Side-chain replacements in an antibody Fv against an MTTase N-terminal domain

A tyrosine at the end of a helix, offering both an aromatic ring and a hydroxyl, was the most distinctive residue of this site. The target was the MTTase N-terminal domain of tRNA-2-methylthio-N(6)-dimethylallyladenosine synthase from Endomicrobium trichonymphae.

Target sequence: MNYLIETIGCQMNVCDSDMLVSIFSAYGASKANNLSEADVVILNTCSVRSQAEQKAFSYLGRVKEFKQKNPCIKIVVIGCMAERLGPNIKKRFSSVDLIIGAKDIGNAALKIMNLFRT

Starting Fv: VH: QVQLVQSGAEVKKPGSSVKVSCKASGYTSRNLAISWVRQAPGQGLEYLGIIVPYYGFTNYNEKFKGRVTITADKSTSTAYMELSSLRSEDTAVYYCARNGRTTGYNDGVMAVWGQGTMVTVSS VL: DVVMTQSPLSLPVTLGQPASISCRSSQSLVDSNGETLLYWFQQRPGQSPRRLIYKVSNRSSGVPDRFSGSGSGTDFTLKISRVEAEDVGVYYCMQGYEISPTFGQGTKLEIK

Predicted complex (target, then binder):
Amino acid sequence: MNYLIETIGCQMNVCDSDMLVSIFSAYGASKANNLSEADVVILNTCSVRSQAEQKAFSYLGRVKEFKQKNPCIKIVVIGCMAERLGPNIKKRFSSVDLIIGAKDIGNAALKIMNLFRT
Amino acid sequence: QVQLVQSGAEVKKPGSSVKVSCKASGYTSRNLAISWVRQAPGQGLEYLGIIVPYYGFTNYNEKFKGRVTITADKSTSTAYMELSSLRSEDTAVYYCARNGRTTGYNDGVMAVWGQGTMVTVSS
Amino acid sequence: DVVMTQSPLSLPVTLGQPASISCRSSQSLVDSNGETLLYWFQQRPGQSPRRLIYKVSNRSSGVPDRFSGSGSGTDFTLKISRVEAEDVGVYYCMQGYEISPTFGQGTKLEIK
Repeated sequence: MNYLIETIGCQMNVCDSDMLVSIFSAYGASKANNLSEADVVILNTCSVRSQAEQKAFSYLGRVKEFKQKNPCIKIVVIGCMAERLGPNIKKRFSSVDLIIGAKDIGNAALKIMNLFRT
Repeated sequence: QVQLVQSGAEVKKPGSSVKVSCKASGYTSRNLAISWVRQAPGQGLEYLGIIVPYYGFTNYNEKFKGRVTITADKSTSTAYMELSSLRSEDTAVYYCARNGRTTGYNDGVMAVWGQGTMVTVSS
Repeated sequence: DVVMTQSPLSLPVTLGQPASISCRSSQSLVDSNGETLLYWFQQRPGQSPRRLIYKVSNRSSGVPDRFSGSGSGTDFTLKISRVEAEDVGVYYCMQGYEISPTFGQGTKLEIK
């Protein structure tokens, strides 16, 4: 599994992204350098500020367009924005494959890797 | 130079539990992962589970779900594997293995192994 | 679960001759980038396992260049170009693609 993590927000979101990297690396997963190399794109978002929310929606728009041409890629949204706005994100971006709220962050790595089981 | 040192051999009765320790030296980081693997006499290798001690992340082989508990003490850099409700077929050498130093694509899965701990389950 | 099948299970070899061990997975281990989480381990008599090869073809540190790994998809091979006495032991393939890795049955290499 090749993964790309986009982190938007505070230091708390950076810590969660670092945890995911550590767990993914424990399973031998590789960091992708760009969207064309990624099996999964993970957007880790802070929901406290409108600027972070706007950046997250702009990023989701770009990834949605990429997925239309590359339908095998998986899109995952995690963090505080996923916890608060999960249903609204799914409505606006039906291409999102998985939404994991901040309260469930400890299970995020396994849930994401399970997207790629046969 | 041994980087993983495991606890000594144990003899246990059926229905009891065993707790094997694995002290990781050389790498004390949030990226350290300890896997547990066993080998019954004359048999192959069988995965039990994994821990990432810094984050408290664990995952278990479903075959052993409910009997295996993996924990860690970050202050001593020691991981523990406890197997409960022991049966004679749990007689095996129990190994810990860790990931190596991370490079680019994290090529370190089970790079370094402990010496093994013999657990004998007999009446 | 992904089943890993090794062949042969017993491999007697003359010193200095090549050896080849096959490993087959029940499903493809190839990701979209062509990266495959397929590993090889050596267990010498009375010793702990040692990782030889990671991700199909990469030798671990300290592994002699007479060991090489190859393959793609579901079919993988470990080769020893010139068998030495210290190569005696059991060789295991492992897939790390799934959350719970699985091992082949092992191939016992012996000097005949």

All structures and effects were computed, and none was measured by experiment. Binder residues are labelled heavy or light and numbered sequentially along each chain. Each design was compared with its parent, the best design up to that point.

The predicted outcome for light Ile99Gln was a large loss. In CDR-L3, the isoleucine had rested against target Tyr27, Leu110 and Met113. Glutamine yielded no reliable model of the complex, probably because a polar amide suited this hydrophobic patch poorly.

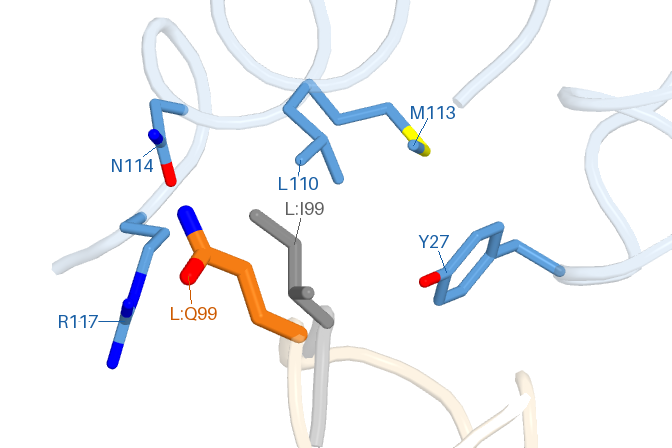
Light Ile99Gln laid onto the parent's pose, with the old side chain gray, the new one orange, and target residues including Tyr27, Leu110 and Met113 blue. Dashes in these pictures mark polar contacts in a single prediction; only those that persist from model to model count as bonds in the text.

Heavy Arg30Lys made predicted binding much weaker. This CDR-H1 arginine had formed a salt bridge with target Asp18 and a hydrogen bond from its backbone to target Ser22. The lysine variant could not be placed with confidence, so positive charge alone was apparently not enough.

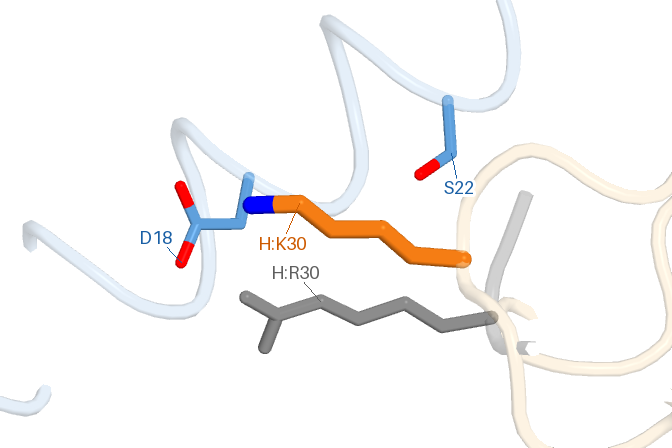
Heavy Arg30Lys laid onto the parent's pose, beside target Asp18 and Ser22.

Light Ile99Asn gave a far worse predicted binder, with no dependable pose. Like glutamine, asparagine offered an amide where target Tyr27, Leu110 and Met113 seemed to want a nonpolar group. The starting Fv remained the parent.

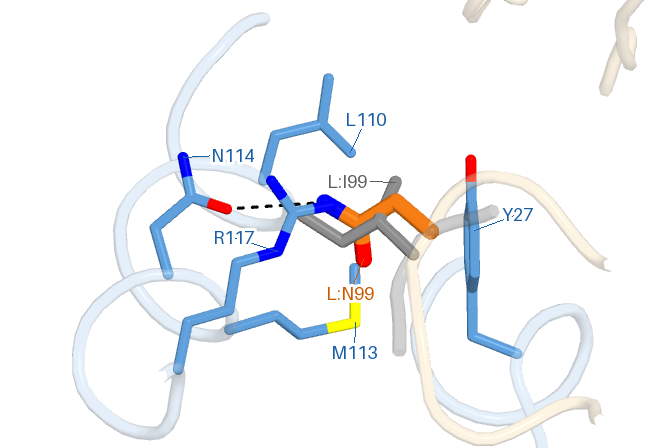
Light Ile99Asn near target Tyr27, Leu110 and Met113.

For heavy Phe57Trp, the computed result was a large gain, and this design became the parent. In CDR-H2, tryptophan kept the phenylalanine's contacts with target Ile23, Tyr27 and Leu110 and added a hydrogen bond to the backbone of target Gly106. An indole has an NH donor that a phenyl ring lacks, which may explain part of the gain.

The pose also shifted. Heavy Tyr55 reached target Asp18 and bonded to the backbone of target Met19, while heavy Asn99 bonded to that of target Ala26. Heavy Ala33 and Asn59 lost their packing, and light Asp31 no longer sat near the like charge of target Asp39.

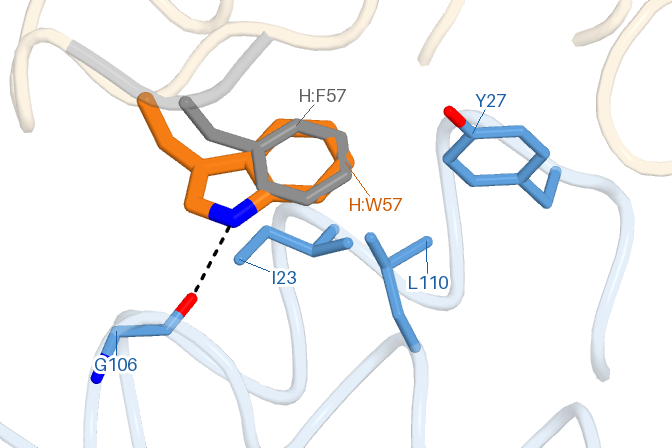
Heavy Phe57Trp with target Ile23, Tyr27, Gly106 and Leu110.

Heavy Gly100Pro sharply weakened modelled binding. The CDR-H3 glycine had only grazed target Ser25 and Ala26, yet proline left no trustworthy pose. Its ring restricts the backbone and may have disrupted the shape of the loop.

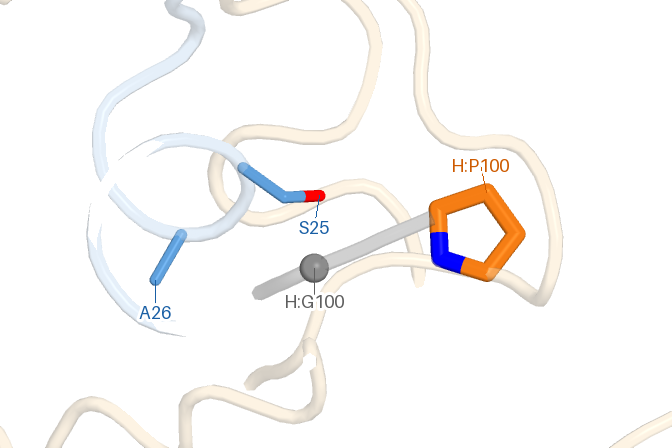
Heavy Gly100Pro laid onto the parent's pose, by target Ser25 and Ala26.

Light Tyr97His produced a much poorer predicted binder. The CDR-L3 tyrosine had lightly brushed target Phe116, Arg117 and Thr118, and histidine gave no convincing complex. Such faint contacts did not explain so large a loss.

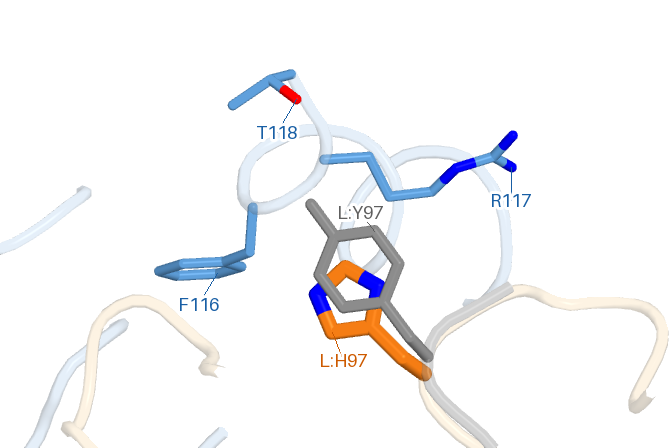
Light Tyr97His laid onto the parent's pose, near target Phe116, Arg117 and Thr118.

Against the parent, heavy Arg101Lys came out as a large predicted loss. The CDR-H3 arginine had hydrogen-bonded through its backbone to target Ser25 and through its side chain to the backbone of target Ala29. Lysine held no lasting contact and the pose moved, perhaps because this parent relied on arginine's longer reach.

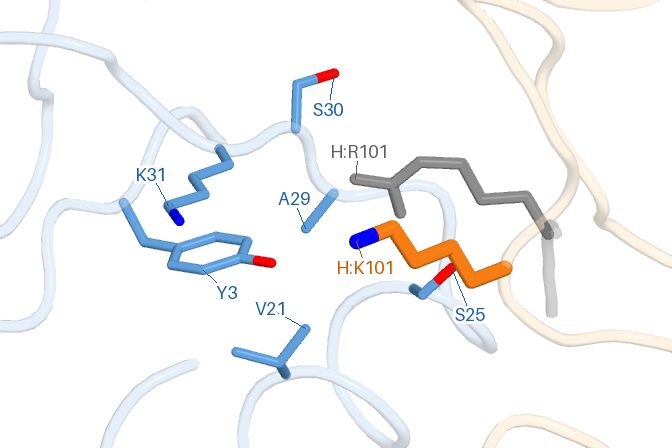
Heavy Arg101Lys among target residues including Ser25, Ala29 and Ser30.

Heavy Tyr55Leu made computed binding far weaker. The CDR-H2 tyrosine had lain across target Asp18, Met19 and Ser22 and bonded to the backbone of that methionine. Leucine gave no reliable pose, plausibly because it lacked both the flat ring and the hydroxyl.

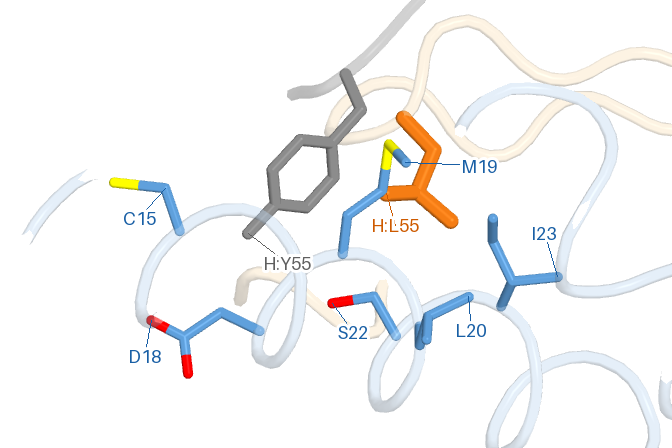
Heavy Tyr55Leu laid onto the parent's pose, against target Asp18, Met19 and Ser22.

Light Ile99Phe gave a better predicted binder and was carried forward. In this parent, isoleucine had touched target Tyr27 and Leu110, whereas phenylalanine also reached target Met113, Asn114 and Arg117. A larger nonpolar side chain presumably covered more of the patch where both amides had fared badly. Elsewhere, heavy Asn59 gained a hydrogen bond to target Tyr27, light Ser32 paired backbone to backbone with target Phe116, and heavy Tyr55 lost its bond to target Met19.

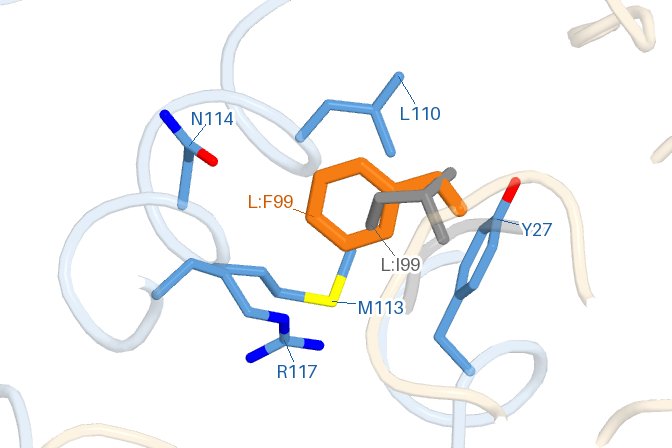
Light Ile99Phe with target Tyr27, Leu110, Met113, Asn114 and Arg117.

The predicted outcome for light Tyr97Arg was a wash, so tyrosine stayed. By now it lay against target Arg117, bonded to it through its own backbone, and also bonded to the backbone of target Thr118. Arginine kept the Arg117 contacts and bonded to the backbone of target Phe116 instead, while light Ser32 lost its packing there. Reach may have set both residues apart from histidine, although that was tried in a different parent.

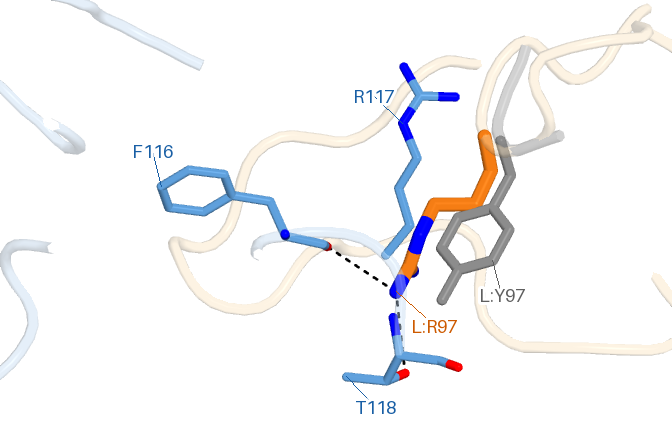
Light Tyr97Arg beside target Phe116, Arg117 and Thr118.

Heavy Arg30His left expected binding about the same and was not kept. Histidine preserved the backbone hydrogen bond to target Ser22 but gave up the salt bridge to target Asp18. The bridge therefore looked dispensable in this parent, and the earlier loss with lysine remained unexplained.

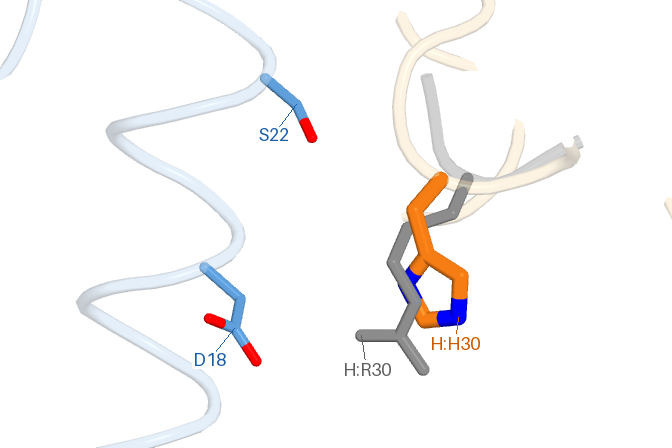
Heavy Arg30His beside target Asp18 and Ser22.

Light Asp31Leu yielded a better modelled binder, which became the parent. The CDR-L1 aspartate had touched target Phe116 and formed a salt bridge with target Arg117, while leucine simply nestled against both. Nonpolar contact with the ring and the arginine's carbon chain may have outweighed an ion pair, since moving a carboxylate out of water is costly.

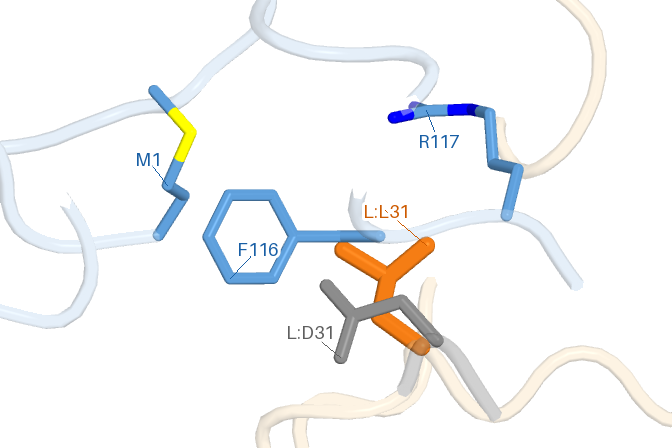
Light Asp31Leu with target Met1, Phe116 and Arg117.

For heavy Gly108Thr, the computed result was a draw, and glycine stayed. In CDR-H3 it had skimmed target Ser25, Ala26 and Gly28, while threonine skimmed only the last. Heavy Asn99 lost its hold on target Ala26 and heavy Arg101 its bond to target Ser25, at no apparent cost.

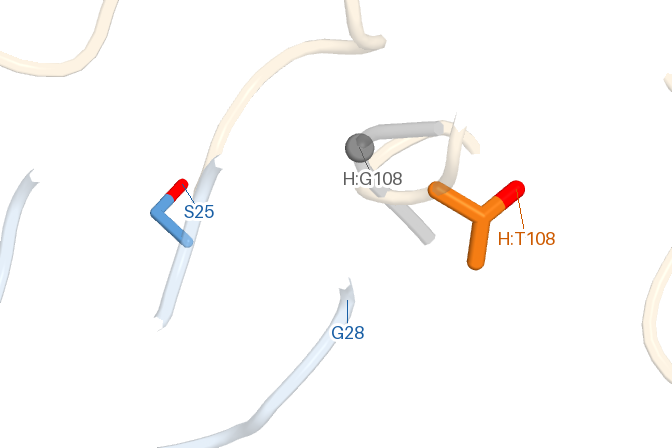
Heavy Gly108Thr near target Ser25 and Gly28.

Heavy Ile50Val made predicted binding no different, so the parent stood. The CDR-H2 isoleucine had been marginally in contact with target Ala26 and Tyr27, and the shorter valine only with Tyr27. Heavy Asn31 and Thr102 settled against target Ser25, heavy Trp57 traded its bond to target Gly106 for packing, and heavy Asn99 let go of target Ala26. These changes may have cancelled out.

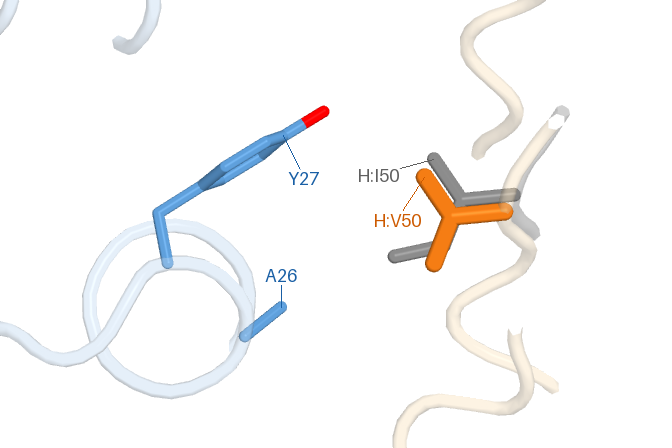
Heavy Ile50Val near target Ala26 and Tyr27.

Heavy Arg101Lys, tried in the current parent, brought no real change in predicted binding and was not adopted. Lysine again found no stable contact. Here, though, arginine had held only the backbone bond to target Ser25, without the one to target Ala29, so there was probably less to lose.

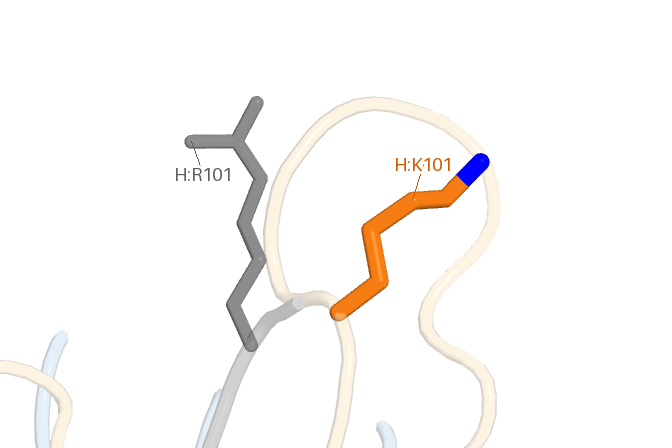
Heavy Arg101Lys, with the parent laid onto the new pose and no target residue close enough to draw.

The modelled outcome for light Leu31Trp was a wash, and leucine stayed. Tryptophan kept the packing against target Phe116 and Arg117 and extended to target Met113, but light Tyr97 lost its backbone bond to target Arg117, possibly offsetting the added surface.

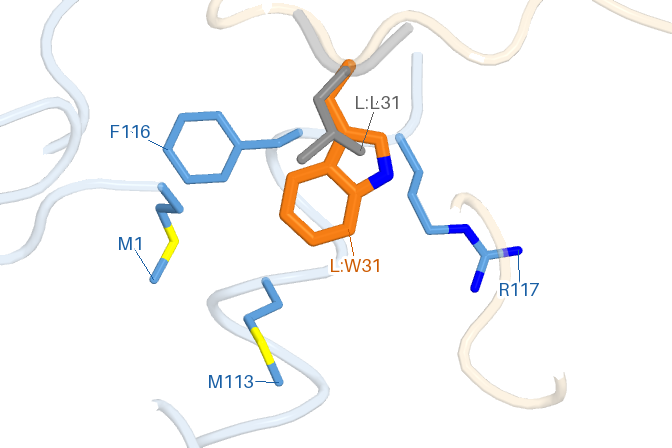
Light Leu31Trp with target Met1, Met113, Phe116 and Arg117.

The best design overall carried heavy Phe57Trp, light Ile99Phe and light Asp31Leu. It was predicted to bind far better than the starting Fv, with a confidently modelled interface.

Final Fv: VH: QVQLVQSGAEVKKPGSSVKVSCKASGYTSRNLAISWVRQAPGQGLEYLGIIVPYYGWTNYNEKFKGRVTITADKSTSTAYMELSSLRSEDTAVYYCARNGRTTGYNDGVMAVWGQGTMVTVSS VL: DVVMTQSPLSLPVTLGQPASISCRSSQSLVLSNGETLLYWFQQRPGQSPRRLIYKVSNRSSGVPDRFSGSGSGTDFTLKISRVEAEDVGVYYCMQGYEFSPTFGQGTKLEIK

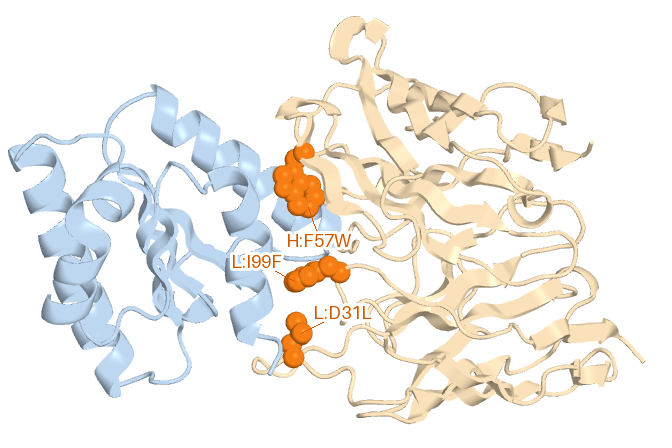
The whole final complex, with the target pale blue, the binder pale orange, and side chains that differ from the start as orange spheres.

Taken together, the predictions favored large aromatic side chains around target Tyr27 and Leu110, namely tryptophan at heavy 57 and phenylalanine at light 99. Against target Phe116 and Arg117 they preferred a hydrophobic residue at light 31, where leucine sufficed, and either tyrosine or arginine at light 97. Along the helix bearing target Asp18 and Ser22, they favored tyrosine at heavy 55 and accepted arginine or histidine at heavy 30. Arginine was the safer choice at heavy 101, where the cost of lysine depended on the parent.

The replacements to avoid, each a large predicted loss where it was tried, were polar amides at light 99, histidine at light 97, lysine at heavy 30, leucine at heavy 55 and proline at heavy 100.